Client: What is the target, and where does the antibody sit?

Consultant: It is a DUF6011 domain-containing protein from Actinomycetes. The Fv is modelled against a site formed mostly by helices and loops. All structures and outcomes here are computed, not measured.

Client: The target sequence is: MQDTTNEQSRCLHCHRVLRSAKSIALGYGPTCARKIRNAAVDTADYATHQIASARELIEDGAIVPLRSVVFIAVSTDGTETYKTAPTACSCPAGVKGSRCYHQLAARMLLAA

Our starting Fv is: VH: QVQLQESGPGLVKPSQTLSLTCSFSGMSSLLFPRLVGWIRQPSGKGLEWLAYIVYNDRTFYNPSLKSRLTISKDTSKNQVSLKITSVTAADTAVYFCARVLVNYILYWGQGTLVTVSS VL: DIQMTQSTSSLSASVGDRVTITCRASQRIDDELAWYQQKPGKAVKLLIHYADHLKSGVPSRFSGSGSGTDYTLTISSLQQEDFATYFCQQDYDDRMTFGQGTKLEIK

The predicted pose of the binder on its target:
């Protein structure tokens, strides 16, 4: 991947060039990462551990935009990918119609 | 969850090159850590960040040591390596690898002691 | 470099005490501060990130506070297993820097 030394990594939110190690790994610059972290999202229906998991998914760079309000999220063990949106997710819980932390992460990203 | 394990030589003579390896387990080949760092702690002293490597092979070094450091990765082996050239007694420390997120270190390795002595 | 200062290198305390450990940054760091626990023979453990976000699985007696340049880790009722060294870490820029540590010892 030596082409990456000449390619510019860009923020998934504002599209500005990313230069720091942490921003490149996350996919967002520090300003946009803060906006996402601080975005007002209704979490009343989520347990504390689900809120933490959603934040960790974002911080780990394991959820990225696909199109519109849909994202691709990577499972915790890295073996699966899911399509997720604010109200639906292809993970096991989402297929059963349950709310999952991937959906919360999508809501956090869109509210920023 | 991901586990990190450092391995190193234990004892290195002054002027030699110190080589360290960090091995990752508990993750799939699809998701190598996106940001890995090395940190050291001299005995009775504070922690010092040494280097980062990003999933796309970009590297970042502590400026005070930059000319002596090389960080690299081998995703097929799930490993990250650090080399420090021209070591002195000041390089005696416990060395940690770390799985780094944007604002914090999520997982630390157990640490490996390296002593630089004649 | 952003320097992190823990003005107290060691504290003596008893089980049940409320303990406060402070950390000061040489410039504003926008709450991009983490607290870690280090025990001999054990892996370093993340306690708090982003100044006041408790890591999942960390006991609720741990809390973080502060803003700007001044940050605090509080243990509300000290337990036997809490005797360790605690250090802060800023991550405002790529040059991760750490406080010198505060060793919490049994009185």
């Amino acid at each position: 991947m030596q082409d990456t030394t000449n390619e510019q990594s860009r923020c998934l939110h504002c599209h500005r060039v990313l230069r720091s190690a942490k921003s490149i790994a996350l996919g967002y610059g520090p300003t946009c990462a803060r906006k996402i972290r601080n975005a007002a999202v209704d979490t009343a229906d989520y347990a504390t551990h689900q809120i933490a998991s959603a934040r960790e998914l974002i911080e780990d760079g394991a959820i990225v935009p696909l199109r519109s309000v849909v994202f691709i999220a990577v499972s915790t063990d890295g073996t699966e990918t899911y399509k997720t949106a604010p109200t639906a997710c292809s993970c096991p819980a989402g297929v059963k119609g349950s709310r999952c932390y991937h959906q919360l992460a999508a809501r956090m990203l869109l509210a920023a | 969850q991901v586990q990190l394990q450092e391995s190193g030589p234990g004892l290195v003579k002054p002027s030699q090159t110190l080589s360290l390896t960090c091995s990752f387990s508990g993750m799939s080949s699809l998701l190598f850590p996106r940001l890995v760092g090395w940190i050291r702690q001299p005995s009775g002293k504070g922690l010092e960040w040494l280097a980062y490597i990003v999933y796309n092979d970009r590297t970042f070094y502590n400026p005070s040591l930059k000319s002596r450091l090389t960080i690299s990765k081998d995703t097929s082996k799930n490993q990250v390596s650090l080399k420090i050239t021209s070591v002195t007694a000041a390089d005696t420390a416990v060395y940690f690898c770390a799985r780094v997120l944007v604002n914090y270190i999520l997982y630390w390795g157990q640490g490996t002691l390296v002593t630089v002595s004649s | 470099d952003i320097q992190m200062t823990q003005s107290t290198s060691s504290l003596s305390a008893s089980v049940g005490d409320r303990v406060t450990i402070t950390c000061r940054a040489s410039q504003r760091i926008d709450d991009e501060l983490a607290w870690y626990q280090q025990k001999p023979g054990k892996a370093v453990k993340l306690l708090i990130h982003y100044a006041d976000h408790l890591k999942s699985g960390v006991p609720s007696r741990f809390s973080g506070s502060g803003s700007g340049t001044d940050y605090t880790l509080t243990i509300s009722s000290l337990q036997q297993e809490d005797f360790a060294t605690y250090f802060c870490q800023q991550d405002y820029d790529d040059r991760m820097t750490f406080g010198q540590g505060t060793k919490l010892e049994i009185k």

Consultant: Numbering runs sequentially along each chain, and residues without a heavy-chain or light-chain label are the target's. Each mutant is compared with the template, the best design so far.

Client: Heavy-chain Phe60 rests on Ser20 and Ala21, and light-chain Asp91 forms a salt bridge with Lys22. Does heavy-chain F60V + light-chain D91Y hold on as well as before?

Consultant: No, it is predicted to hold on less well. Its placement is uncertain, but losing the ring or the charge pair could be responsible.

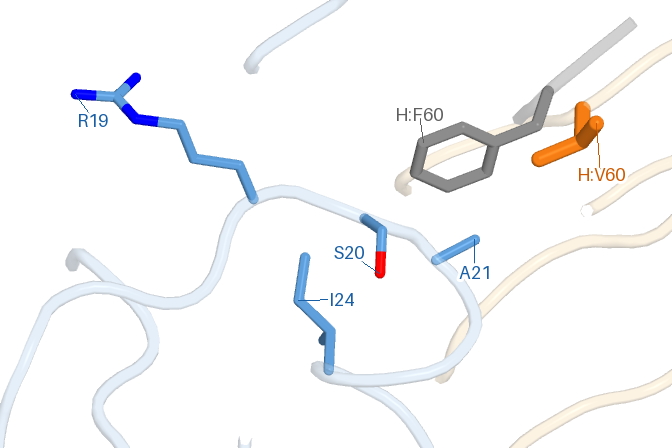
Heavy-chain F60V near Ser20 and Ala21, with the old side chain gray, the new one orange and target residues blue. In every panel, a dashed line is a polar contact in that particular model; the text counts only contacts that most of the models share.

Client: Heavy-chain Asn103 grazes Arg37. How would binding shift with N103S?

Consultant: The predictions suggest no shift. Serine makes no lasting contact, and there was probably little to lose.

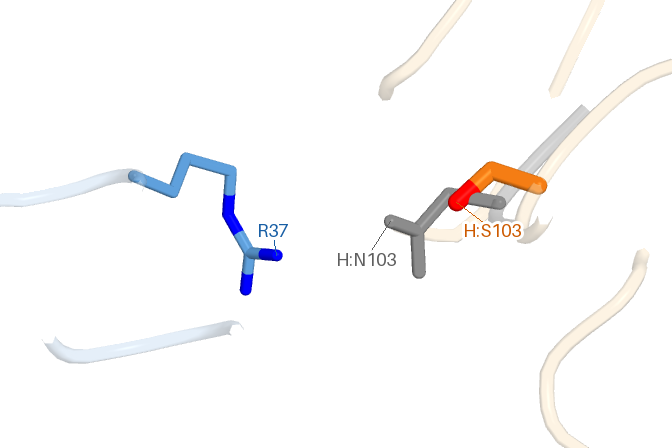
Heavy-chain N103S near Arg37.

Client: Say we engineer heavy-chain P33V + F60W. The proline has no stable partner, while the phenylalanine meets Ser20 and Ala21. Gain, loss or no real change?

Consultant: No real change is predicted. Without a reliable pose, the contacts cannot say why.

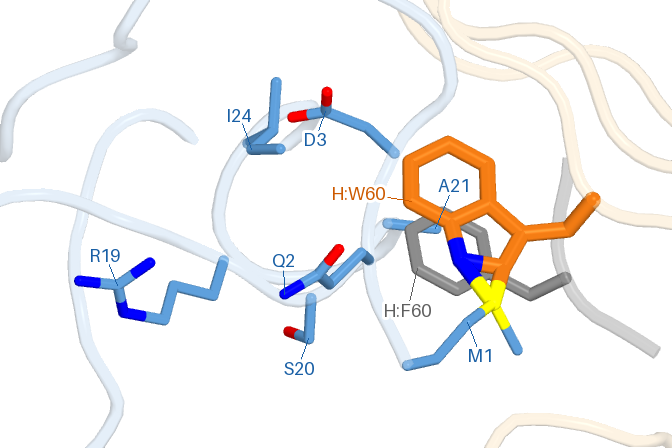
Heavy-chain F60W near Ser20, Ala21 and Ile24.

Client: Heavy-chain Val54 touches Ala21, Ile24 and Ala25, and heavy-chain Val102 touches Leu26. Is V54E + V102L predicted to improve on the template?

Consultant: No, a step backward. The geometry is unresolved, though a charge may suit that nonpolar patch poorly.

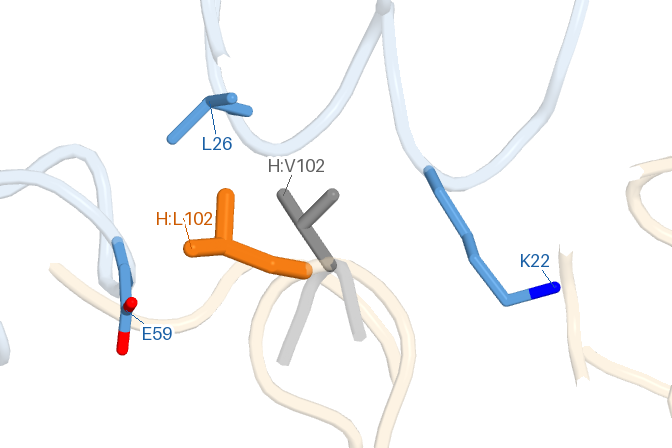
Heavy-chain V102L laid onto the template's pose, near Lys22, Leu26 and Glu59.

Client: Does heavy-chain V54I + light-chain D30N leave binding intact? The valine covers that same patch, and the aspartate brushes Arg34.

Consultant: No, it impairs predicted binding. No dependable pose emerges; isoleucine may crowd the patch, or the lost charge may matter.

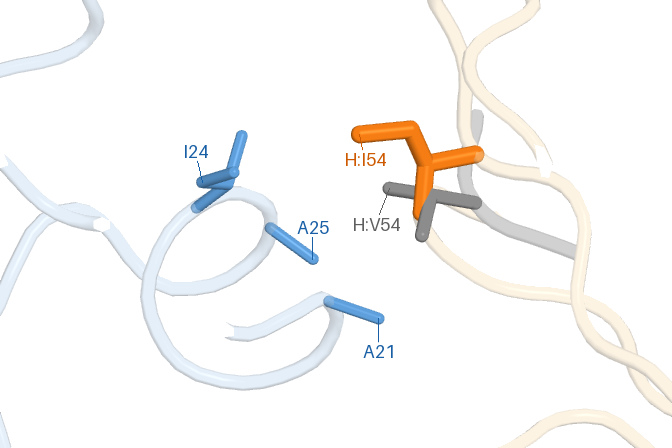
Heavy-chain V54I near Ala21, Ile24 and Ala25.

Client: Is heavy-chain V102D, replacing the valine against Leu26, an improvement?

Consultant: No, it is computed to be on par. Aspartate only skims Lys22, Leu26, Arg37 and Glu59. Light-chain Asp91 loses its salt bridge while light-chain Tyr50 gains contact with Glu59, perhaps compensating.

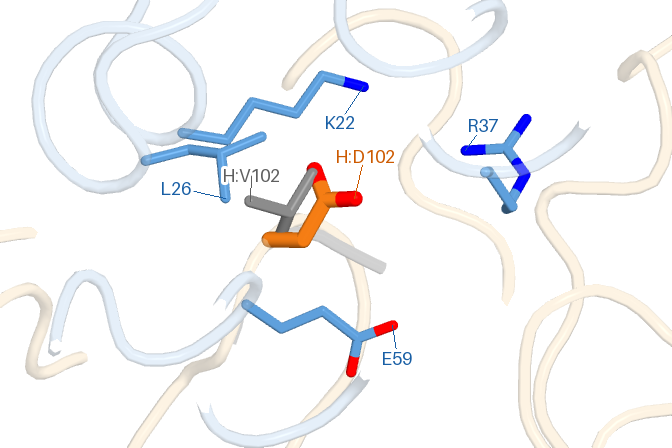
Heavy-chain V102D near Lys22, Leu26, Arg37 and Glu59.

Client: Heavy-chain Tyr52 and Phe60 both lie against Ala21, the latter also against Ser20. Does Y52W + F60A hold on as well?

Consultant: No, its predicted hold is weaker, with no clear pose. Enlarging one ring and removing the other may spoil the fit around Ala21.

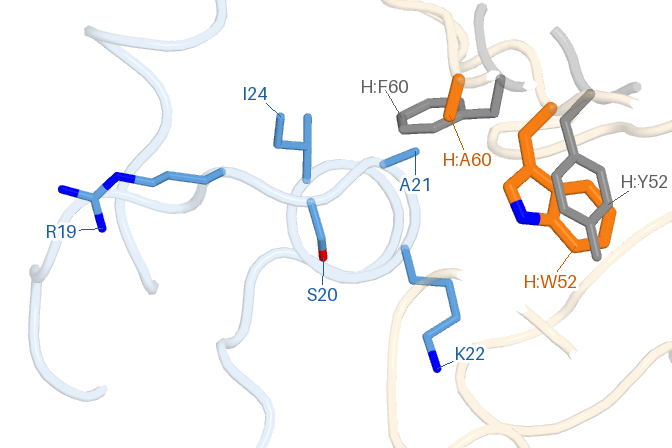
Heavy-chain Y52W + F60A near Ser20, Ala21 and Lys22.

Client: How would binding shift with heavy-chain V54W + light-chain E32W? The valine sits on the Ala21 patch, and the glutamate just reaches Arg37.

Consultant: It is expected to weaken. The pose is uncertain, but tryptophan may be too bulky at either position.

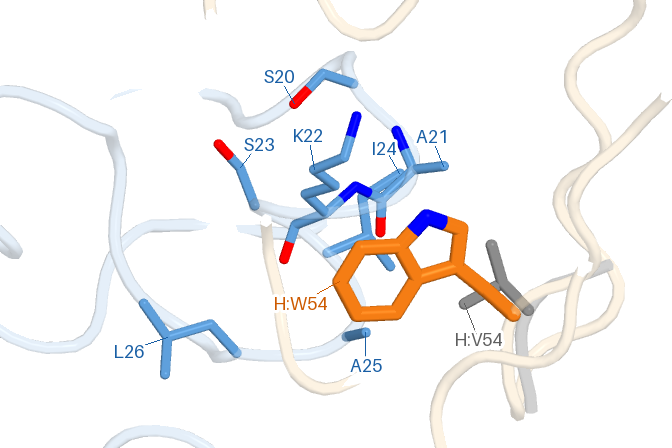
Heavy-chain V54W laid onto the template's pose, near Ala21, Ile24 and Ala25.

Client: Say we make heavy-chain N56L + light-chain D91A. The asparagine lightly touches Ser9 and Ile24, and the aspartate pairs with Lys22. Gain, loss or neither?

Consultant: A predicted loss, with no trustworthy pose. Both mutants removing this aspartate fare worse, suggesting its charge helps, though neither isolates it.

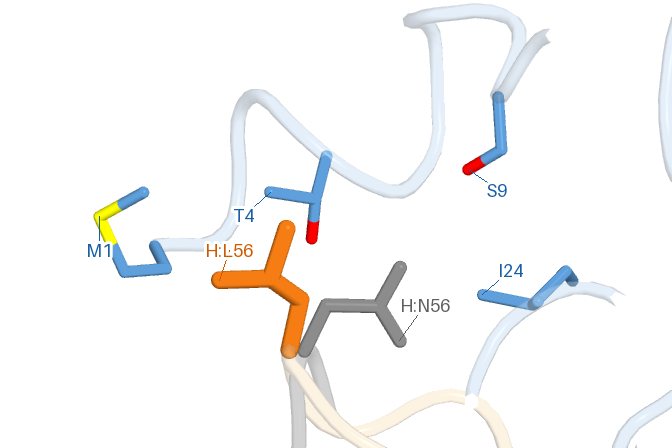
Heavy-chain N56L laid onto the template's pose, near Ser9 and Ile24.

Client: Heavy-chain Leu106 has no consistent target contact. Is L106R predicted to improve on the template, still our starting design?

Consultant: Yes, an improvement. Arginine forms a salt bridge with Glu56, and heavy-chain Ser28 settles against Gly78. The long, positive side chain probably helps by reaching an acid that leucine cannot. This becomes the template.

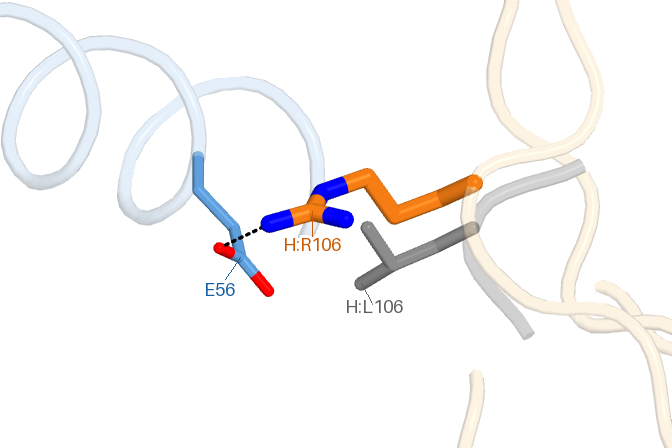
Heavy-chain L106R near Glu56.

Client: Does heavy-chain F60W + light-chain H53W leave binding intact? Here the phenylalanine touches Ala21, and the histidine has no regular partner.

Consultant: Yes, predicted binding is essentially untouched, so the template stays. Heavy-chain Trp60 covers Ser20, Ala21 and Ile24, and light-chain Trp53 meets Arg37 and Arg55. Heavy-chain Tyr52 loses Ala21, possibly offsetting those additions.

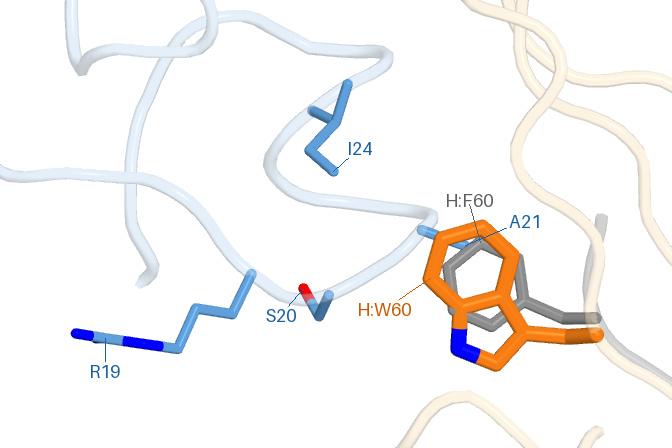
Heavy-chain F60W near Arg19, Ser20, Ala21 and Ile24.

Client: Is heavy-chain F60G + light-chain Y50F an improvement? The phenylalanine contacts Ala21, while the tyrosine lies against Arg37 and hydrogen-bonds to it.

Consultant: No, it is a predicted step backward. Glycine loses the contact, and the new phenylalanine keeps Arg37 without the hydrogen bond. Either loss could matter, although the pose shifts and gains hydrogen bonds to the target's backbone elsewhere.

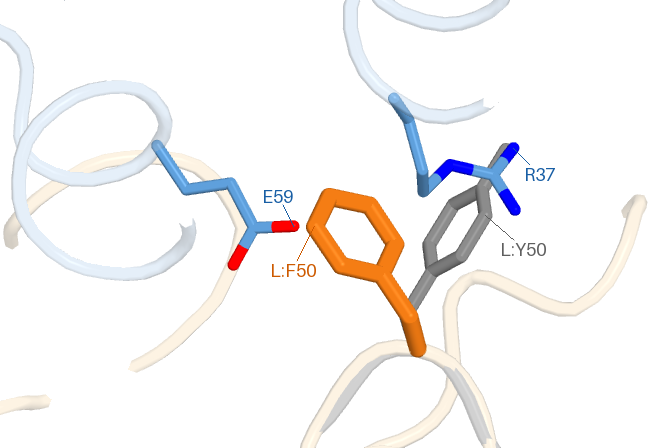
Light-chain Y50F near Arg37 and Glu59, with the old binder laid onto the new pose.

Client: Light-chain His53 lacks a steady contact, and light-chain Ser56 grazes Thr48 and Ala52. Does H53W + S56L hold on as well as before?

Consultant: Yes, and even better in the predictions. Tryptophan lies against Arg37 and Arg55, leucine meets His49, and heavy-chain Leu30 and Leu31 gain contacts around Gly78. Broad rings suit arginine's flat charged group, and leucine adds nonpolar surface, so either may contribute. Both enter the template.

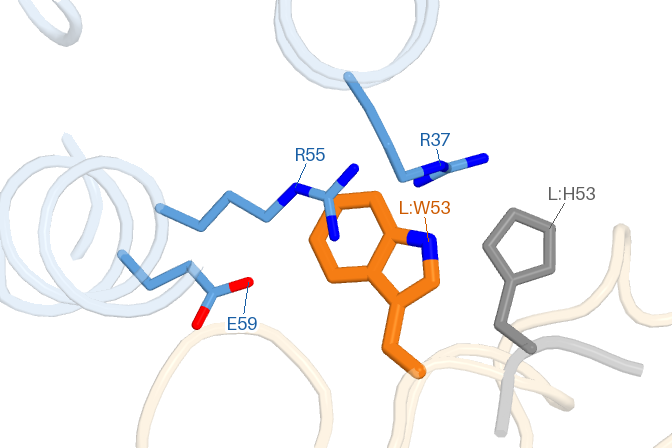
Light-chain H53W near Arg37, Arg55 and Glu59.

Client: Light-chain Tyr50 leans on Arg37. How would binding shift with Y50L?

Consultant: It is predicted to weaken sharply. Leucine still touches Arg37, so the contacts alone do not explain the drop. Tyrosine's flat ring and hydroxyl may both matter.

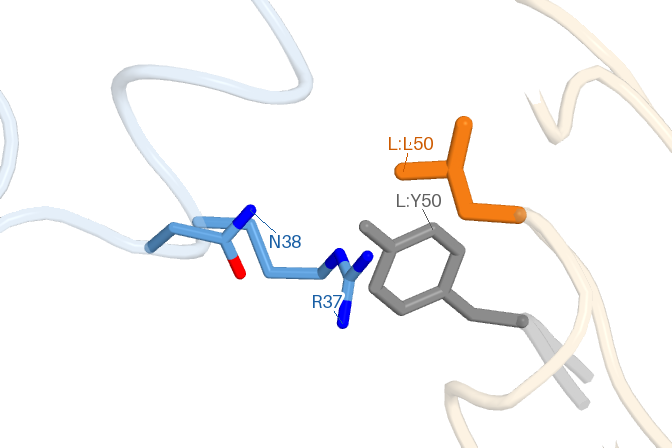
Light-chain Y50L near Arg37 and Asn38.

Client: Heavy-chain Asn56 now hydrogen-bonds to Ser9, and heavy-chain Leu101 rests on Glu59 and Asp60. Say we engineer N56H + L101E. Gain, loss or neither?

Consultant: A large predicted loss, with no reliable placement. Glutamate beside two acids is plausibly repelled, though replacing the asparagine may also cost something.

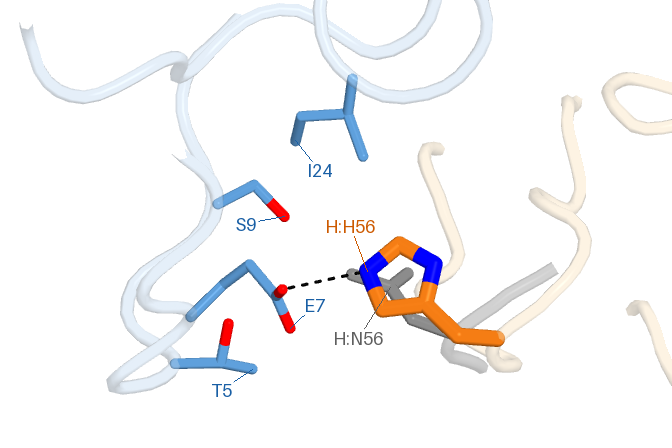
Heavy-chain N56H near Ser9 and Ile24.

Client: Is heavy-chain F60W + light-chain Y92V predicted to improve on the template? The phenylalanine touches Ser20 and Ala21, and the tyrosine skims Arg34.

Consultant: Yes, an improvement, and both are kept. Tryptophan also reaches Ile24, while valine brushes Lys22. Light-chain Tyr50 takes over from light-chain His49 in hydrogen-bonding to Glu59, and heavy-chain Val54 loses Ile24 and Ala25. The wider ring may help, but earlier mutants carrying it come out level, so it cannot take sole credit.

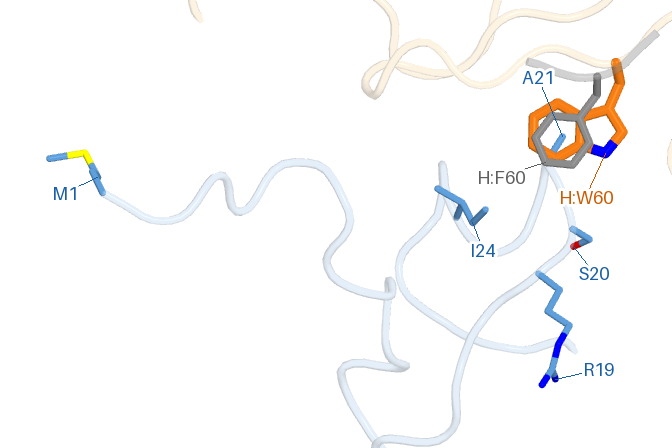
Heavy-chain F60W beside Ser20, Ala21 and Ile24.

Client: Which design is best overall?

Consultant: The one with heavy-chain F60W + L106R and light-chain H53W + S56L + Y92V. It is predicted to bind far better than the start, with a confidently modelled interface.

Its sequence is: VH: QVQLQESGPGLVKPSQTLSLTCSFSGMSSLLFPRLVGWIRQPSGKGLEWLAYIVYNDRTWYNPSLKSRLTISKDTSKNQVSLKITSVTAADTAVYFCARVLVNYIRYWGQGTLVTVSS VL: DIQMTQSTSSLSASVGDRVTITCRASQRIDDELAWYQQKPGKAVKLLIHYADWLKLGVPSRFSGSGSGTDYTLTISSLQQEDFATYFCQQDVDDRMTFGQGTKLEIK

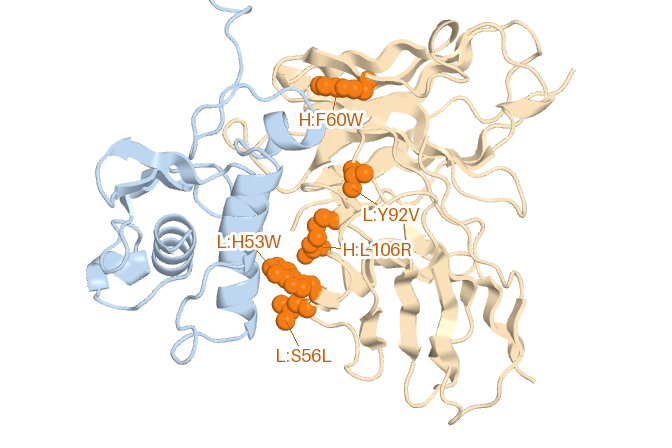
The final complex, with the target pale blue, the binder pale orange and side chains differing from the start as orange spheres.

Client: What does this target want from a binder?

Consultant: The predictions favor complementary charges. Heavy-chain Arg106 and Arg99 pair with Glu56 and Asp60, and the arginine at 106 is the only gain traced to a single replacement. Light-chain Glu32 pairs with Arg34 and Arg37, while light-chain Asp91 and Asp94 meet Lys22.

They also favor close packing from Ser20 to Ala25, with an aromatic ring at heavy-chain 60 and probably a compact valine at heavy-chain 54. Around Arg37 and Arg55 they favor tyrosine at light-chain 50 and tryptophan at light-chain 53, the latter accompanied by leucine at light-chain 56 against His49.

They argue most directly against leucine at light-chain 50. Less certainly, because those replacements come in pairs, they disfavor an acid at heavy-chain 101, small residues at heavy-chain 60, bulk or charge at heavy-chain 54, and removing the aspartate at light-chain 91.